# Reading an antibody interface with a Luteimonas YCII-related protein

The starting design is an antibody Fv modelled against a YCII-related domain-containing protein from Luteimonas, where it sits mainly on helices.

Target: MMSTIGMASLLFLVIYGPGPAWEPGKPTREQPLQQHGSYMLDLHEQGVMREAGGFVDADGGAAVIFAVDERQARSILDTDPAIERGVMSYTLRQWAPLDWTALGERRRARREQEAAGAEHPAPEPAPQD

Starting design: VH: QVHLVQSGAEVKKPGASVKVSCKASGYTLIFVRAHWVRQAPGQRLEWMGWIDFKYDYTRYSQKFQDRVTITRDTSASTAYMELSSLRSEDTAVYYCALTGILLGGHDEIIWGQGTMVTVSS VL: DIVMTQSPDSLAVSLGERATINCKSSQNLLGRYSDYYDLAWYQQKPGQPPKLLFYWASYRASGVPDRFSGSGSGTDFTLTISSLQAEDVAVYYCHQSYSYSQTFGGGTKVEIK

Backbone model:
């Protein structure tokens, strides 16, 4: 599904952490992040952010976003009020997730073909890689 | 397909104020910042500031921070730049530009056509 | 404010020859959250708004011909036109967005000799 941000085809993993303006000794919920929350909801509503959440065991959190390239991904992140004001920082990795459902379906189909061939003698199949 | 249309040319006297508008046609702008950049005749580009279109916060150039106010009207998709206490050296073309996530394209920045402001006694 | 110094102020180059434009910042432009420099190059022709050529010092904007290249690091940056064409006659500006108070260089006017 393409978002209104465009024809994004790439995924990026975002790891958020404290930035230079993070208030020391205060947990994430006590940081000035109300506009960040609104920004993240706007990204989700526009189909840009697939999922996001806070870390249970550390300050910060993670998100998965769609973008057409790294330039756009960083523009999305740098427009976030929390990043612009330095309350949070981020690291960014482009991510190429595999389609484990499709892989499982291909393996299941191959196994069914092999079983059908074993029930009825047929010419030797080509090796499968 | 976002287009920026700026208000028309202005002639002002020293000491007055000018307010220039910049309308983004066709789309709701959620993830963008509107910049103001001016250029006096024969001079370099000067960045004046920006406003976040949705979240209503601003950054200003040190040079202009005491005289410039940048605002926006979200429902009209319009940004404004007001420069007060005008001097003859404020005679310039004033450009608006959008950065951020742009709808309908892959452009990194979109510029308005510019607004000539002439300050003469 | 971060001072952006361009050299030369003007440059006359024969068609097909190399044009080299330098930009020096008063401080390092390496971004806080990335390995990228907050340095851009713009081209401006008479009566037109600027056009982005490069961001992050060396990353080509959409639609910019291959004869243009951007390079540099730290405080020293270069825009090169490997083979000048007639349509490249313009003023070129470097720009920093590292600081909240953004600044442009003084510009370099490129003309055909």

H: and L: mark the binder's heavy and light chains, and unprefixed residues belong to the target. Numbering is sequential along each chain, without an antibody scheme. Every structure and binding change here is computed, not measured.

Heavy-chain loops cover the target from Gln35 to Gln46 and from Ile76 to Glu84, while the light chain reaches Glu70, Arg71 and Arg74. Each trial is compared with the baseline, the best design so far.

## Trial 1

What verdict would you give H:Phe31Leu for binding the target?

Prediction: Very unfavourable; binding drops sharply. The CDR-H1 phenylalanine lies against Tyr39, Asp42, Leu43 and Gln46, whereas the variant cannot be placed reliably. Leucine is also hydrophobic, so the ring's size and flat shape probably matter.

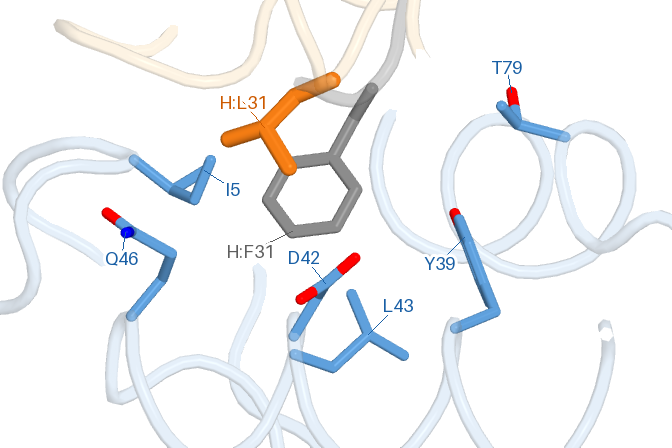
H:Phe31Leu overlaid on the earlier pose near Tyr39, Asp42, Leu43 and Gln46, with the old side chain gray, the new one orange and target residues blue. Throughout, dashed lines are the polar contacts of just the one model drawn; the description keeps to bonds found in a majority of the models.

## Trial 2

Does H:Arg59Tyr leave binding better or worse than the baseline?

Prediction: Much worse. In CDR-H2, the arginine forms a salt bridge with Glu84. Tyrosine's position is uncertain, but it lacks the positive charge and flexible reach that likely suit this acidic spot.

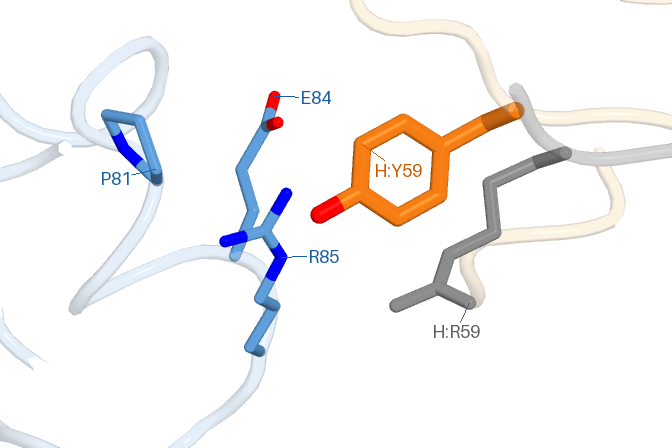
H:Arg59Tyr beside Pro81, Glu84 and Arg85.

## Trial 3

Does the L:Tyr36Phe/L:Tyr55Trp/L:Tyr100Arg variant lose or gain affinity?

Prediction: It loses affinity. L:Tyr36 hydrogen-bonds to Glu70, framework residue L:Tyr55 rests on Arg71, and L:Tyr100 bonds to the Glu84 backbone. Phenylalanine removes a hydroxyl, tryptophan adds bulk and arginine adds charge. With no dependable pose, the cause cannot be narrowed down.

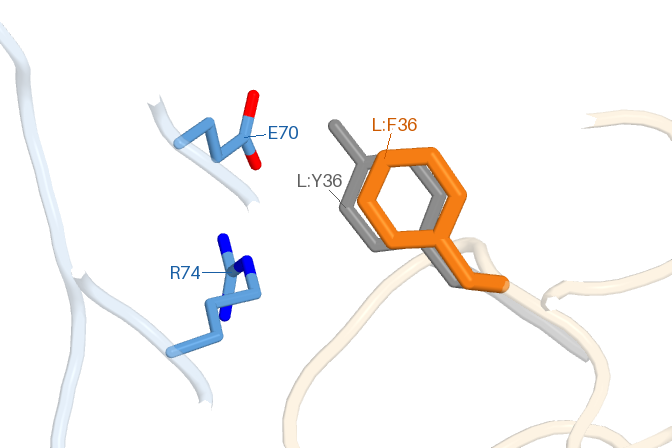
L:Tyr36Phe beside Glu70 and Arg74.

## Trial 4

What is the binding outcome of H:Tyr57His/L:Tyr33Val/L:Ser34Leu?

Prediction: A large reduction. H:Tyr57 covers Pro81 and Glu84, L:Tyr33 meets Ile83 and Ser89, and L:Ser34 only grazes Arg74. Shrinking both tyrosines may cost packing, but the variant's placement is unresolved and no substitution is isolated.

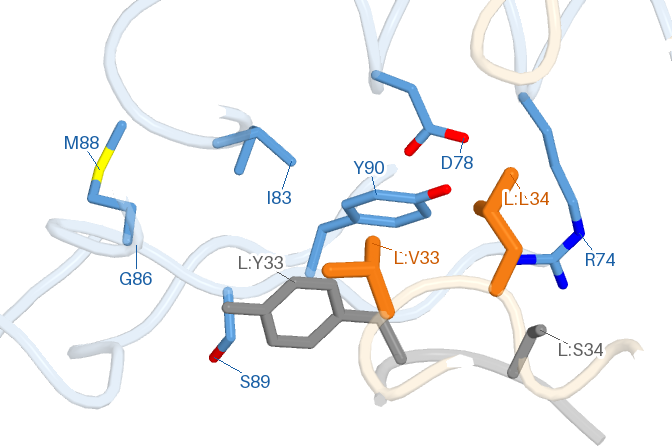
L:Tyr33Val and L:Ser34Leu overlaid on the earlier pose near Arg74, Ile83 and Ser89.

## Trial 5

Is L:Tyr36Ala a help, a hindrance or neither?

Prediction: A major hindrance. This CDR-L1 tyrosine leans on Glu70 and Arg74 and hydrogen-bonds to Glu70. The variant finds no convincing fit, plausibly because alanine has neither the length nor a polar group to engage the glutamate.

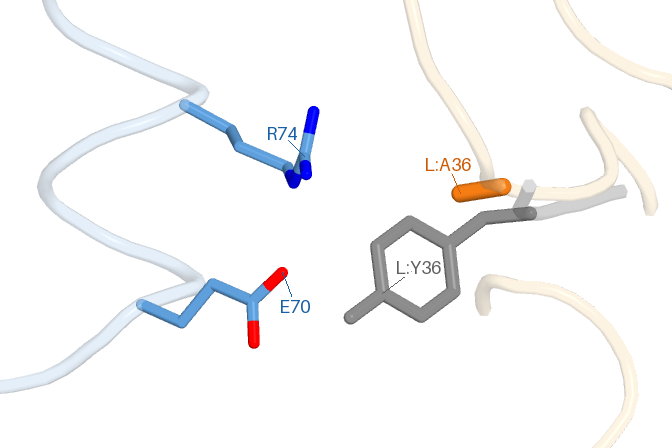
L:Tyr36Ala beside Glu70 and Arg74.

## Trial 6

Does H:Phe31Gly/H:Arg59Tyr/L:Tyr55Asp tend to improve or spoil binding?

Prediction: It tends to spoil it badly. The substitutions remove the ring against Tyr39 and Leu43, the charge facing Glu84 and the ring on Arg71, and no trustworthy pose emerges. H:Arg59Tyr is already very costly alone, so little can be learned about the other two.

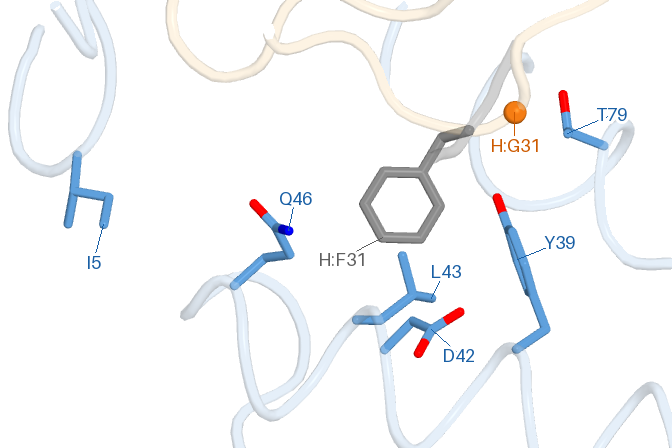
H:Phe31Gly near Tyr39, Asp42, Leu43 and Gln46.

## Trial 7

What verdict would you give L:Trp56Asp?

Prediction: Strongly unfavourable; binding goes far down. The CDR-L2 tryptophan spreads across Glu70, Arg71 and Arg74. Aspartate might seem to suit the arginines, but it loses that broad surface and could repel Glu70. This is inference, since the variant's pose is unclear.

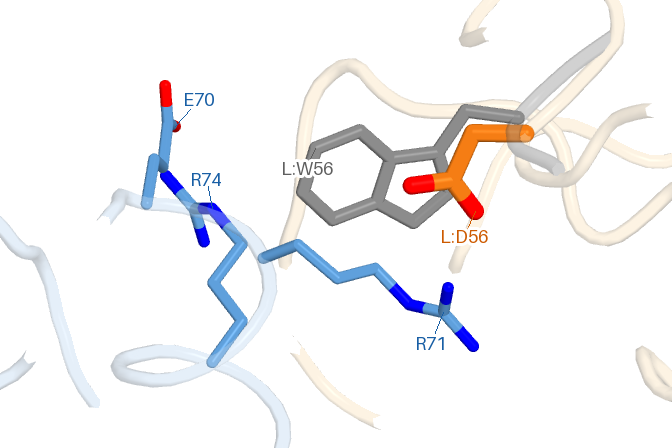
L:Trp56Asp overlaid on the earlier pose beside Glu70, Arg71 and Arg74.

## Trial 8

Does H:Asp52Asn leave binding better or worse?

Prediction: Better. The CDR-H2 aspartate only brushes Thr79, whereas asparagine hydrogen-bonds to the Thr79 backbone and to Glu84, against which it also packs. The amide probably helps by supplying a donor and removing a negative charge near the glutamate.

Nearby, H:Arg33 exchanges its Thr79 backbone bond for a salt bridge with Glu84, and H:Arg59 shifts from its salt bridge to the Glu84 backbone. L:Tyr33 loses Ile83. This variant becomes the baseline.

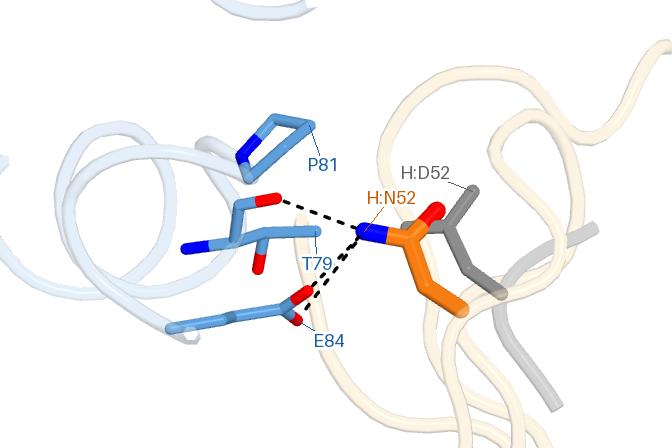
H:Asp52Asn beside Thr79, Pro81 and Glu84.

## Trial 9

Does H:Phe31Asn lose or gain affinity relative to the baseline?

Prediction: It loses a great deal. The ring against Tyr39 and Leu43 gives way to a small polar amide, and the complex cannot be modelled with confidence. Together with the leucine result, this suggests a need for a large aromatic surface.

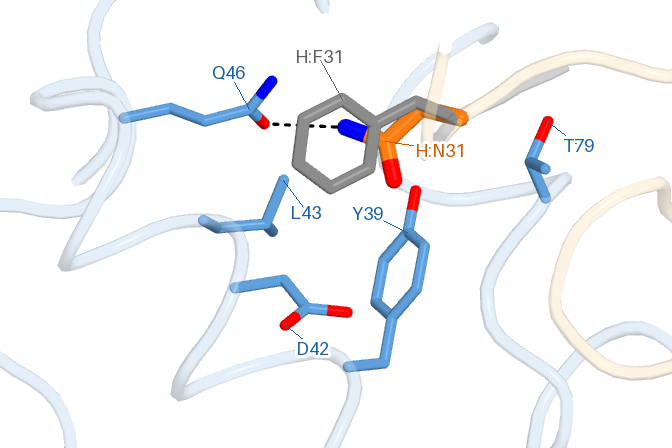
H:Phe31Asn near Tyr39, Asp42, Leu43 and Gln46.

## Trial 10

What is the binding outcome of H:Asn52Tyr/H:Arg59Lys/L:Tyr55Asn?

Prediction: A steep reduction. The original residues bond to Thr79 and Glu84 and cover Arg71. Tyrosine may crowd position 52, lysine has fewer donors than arginine, and asparagine offers Arg71 no ring. The variant has no settled pose, and any of these could contribute.

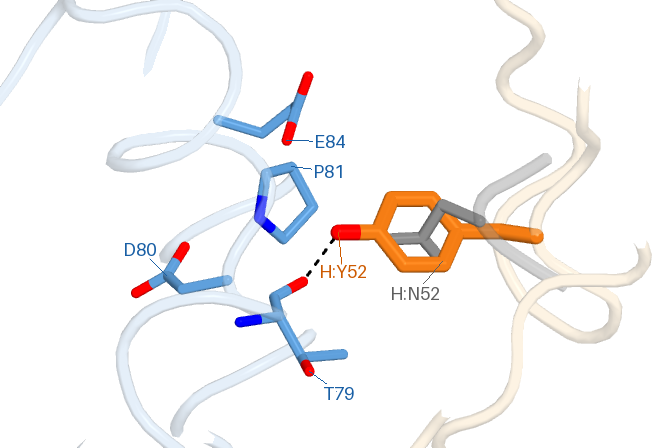
H:Asn52Tyr among Thr79, Asp80, Pro81 and Glu84.

## Trial 11

Is H:Ile101Tyr a help, a hindrance or neither?

Prediction: A help. In the baseline, this CDR-H3 isoleucine contacts Ile76. Tyrosine keeps that contact and reaches Gln72, so the longer side chain probably covers more of the helix. Although L:Tyr33 slips off Ser89, the substitution is carried forward.

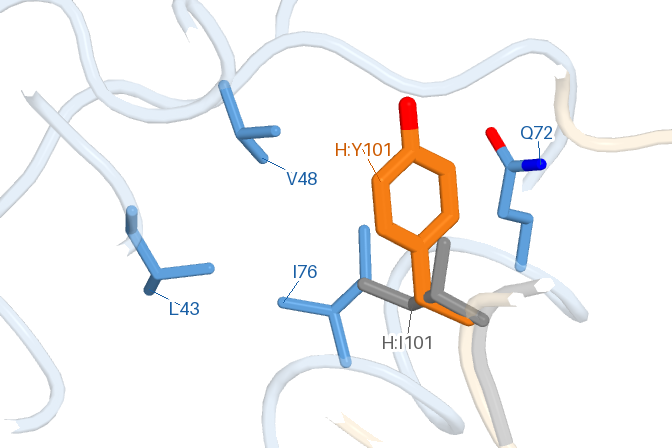
H:Ile101Tyr near Leu43, Val48, Gln72 and Ile76.

## Trial 12

Does H:His106Gly tend to improve or spoil binding?

Prediction: It seems to do neither. This CDR-H3 histidine touches Val68 in the starting design but has no lasting contact in the baseline, and glycine makes none either. L:Tyr33 regains Ser89 without evident benefit. The baseline stays.

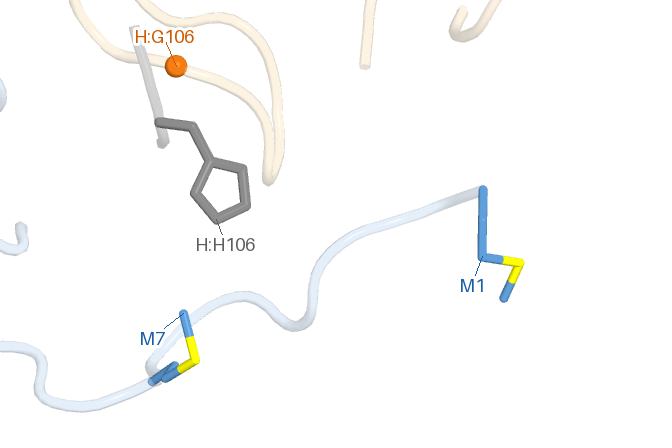
H:His106Gly with Met1 and Met7.

## Trial 13

What verdict would you give H:Ala34Ser/H:Asn52Asp/L:Tyr100Thr?

Prediction: Very unfavourable; binding falls steeply. H:34 stays out of contact, and L:100 only skims Glu84 with either side chain. Aspartate at H:52 loses the bonds to Thr79 and Glu84. H:Arg33 returns from its Glu84 salt bridge to Thr79, H:Arg59 regains its own bridge, H:Ile30 loses Asp42 and H:Tyr55 loses Gln35.

Reversing trial 8 likely explains part of the drop, though the other substitutions may add to it.

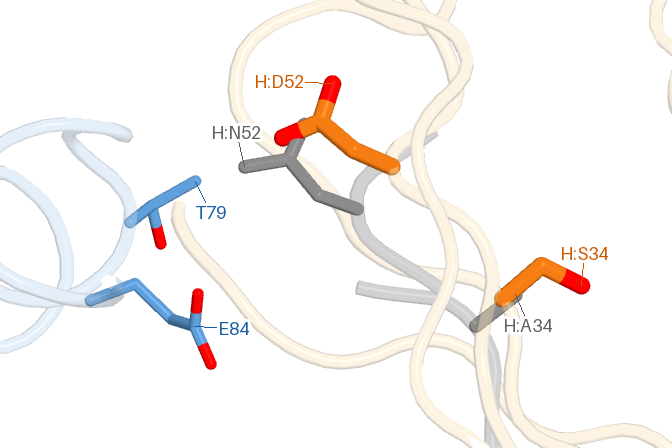
H:Asn52Asp and H:Ala34Ser with Thr79 and Glu84.

## Trial 14

Does L:Tyr59Ser leave binding better or worse?

Prediction: Neither; binding looks about equal. Neither side chain makes steady contact from this CDR-L2 position, which probably explains why its ring is dispensable. The baseline is unchanged.

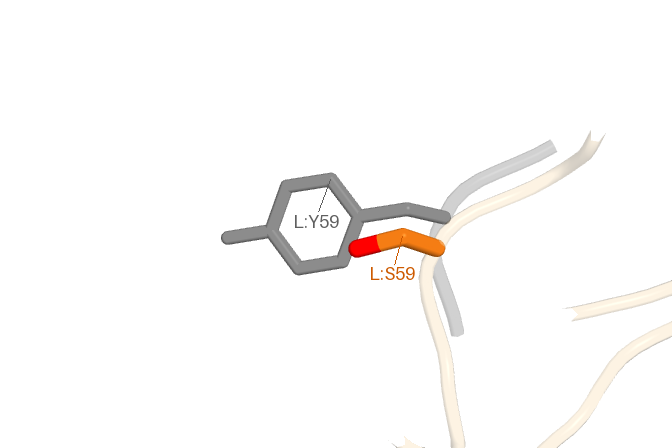
L:Tyr59Ser, with no target residue close enough to draw.

## Trial 15

Does H:His106Gly/L:Tyr36Lys/L:Ala61Tyr lose or gain affinity?

Prediction: It gains affinity. Lysine replaces L:Tyr36's packing and hydrogen bond with a salt bridge to Glu70, a polar partnership that alanine and phenylalanine cannot offer. In CDR-L2, L:Tyr61 reaches Arg71, where alanine has no contact. H:Gly106 stays clear of the target, while H:Phe31 picks up Ile76 and L:Tyr33 recovers Ser89.

Because H:His106Gly alone is neutral, the light-chain pair is the likelier source, though their shares are unknown. All three substitutions enter the baseline.

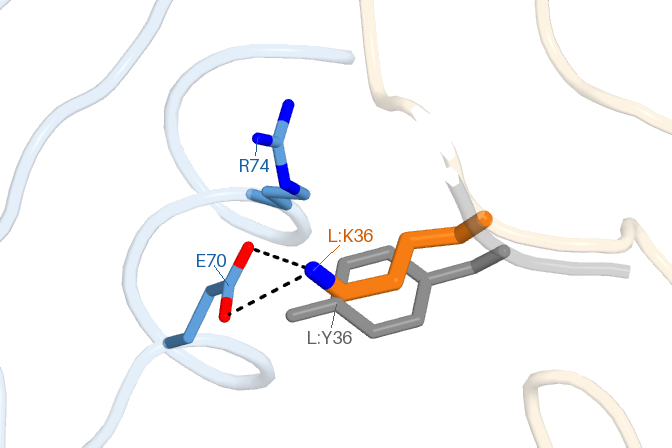
L:Tyr36Lys beside Glu70 and Arg74.

## Trial 16

What is the binding outcome of H:Ile109Asp?

Prediction: No meaningful shift. Neither residue engages the target from this CDR-H3 position. Neighbouring H:Glu108 gains a salt bridge with Arg71, but that brings no clear advantage, and the substitution is not kept.

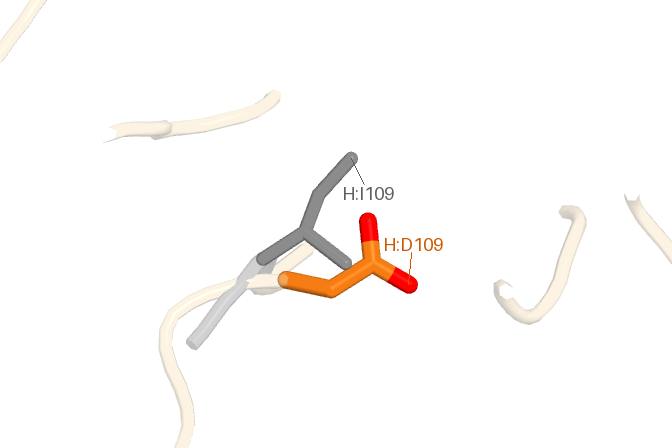
H:Ile109Asp, with no target residue close enough to draw.

## The resulting design

The best design comes from trial 15 and carries H:Asp52Asn/H:Ile101Tyr/H:His106Gly/L:Tyr36Lys/L:Ala61Tyr. It is predicted to bind far better than the start, with moderate confidence in its interface.

Final design: VH: QVHLVQSGAEVKKPGASVKVSCKASGYTLIFVRAHWVRQAPGQRLEWMGWINFKYDYTRYSQKFQDRVTITRDTSASTAYMELSSLRSEDTAVYYCALTGYLLGGGDEIIWGQGTMVTVSS VL: DIVMTQSPDSLAVSLGERATINCKSSQNLLGRYSDKYDLAWYQQKPGQPPKLLFYWASYRYSGVPDRFSGSGSGTDFTLTISSLQAEDVAVYYCHQSYSYSQTFGGGTKVEIK

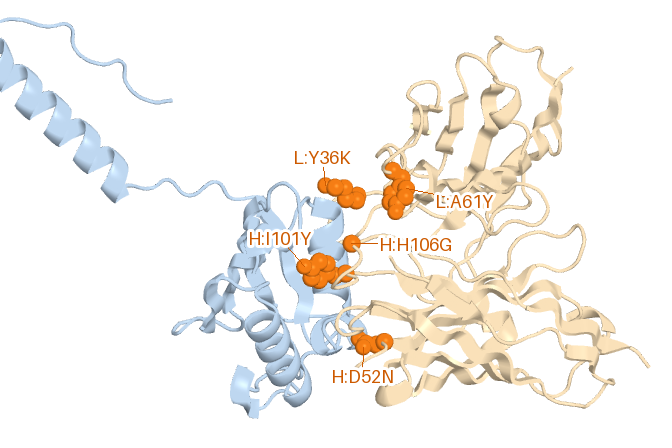
The whole final complex, with the target pale blue, the binder pale orange and side chains that differ from the start as orange spheres.

## What this target wants

The predictions favour aromatic surfaces on the helices: phenylalanine at H:31 against Tyr39 and Leu43, tyrosine at H:101 against Gln72 and Ile76, and tryptophan at L:56 across Glu70, Arg71 and Arg74. Tyrosines at L:55 and L:61 also rest on Arg71, though neither is tested alone.

Near the target's acidic residues, they favour donors and positive charges. H:Asn52, H:Arg33 and H:Arg59 surround Glu84, and L:Lys36, introduced alongside other substitutions, pairs with Glu70. H:Lys54 and H:Tyr55 bond to Asp42 but are never varied.

They disfavour leucine or asparagine at H:31, aspartate at H:52 or L:56, tyrosine at H:59 and alanine at L:36. Substitutions at H:106, H:109 and L:59, which lack steady target contact, make little predicted difference.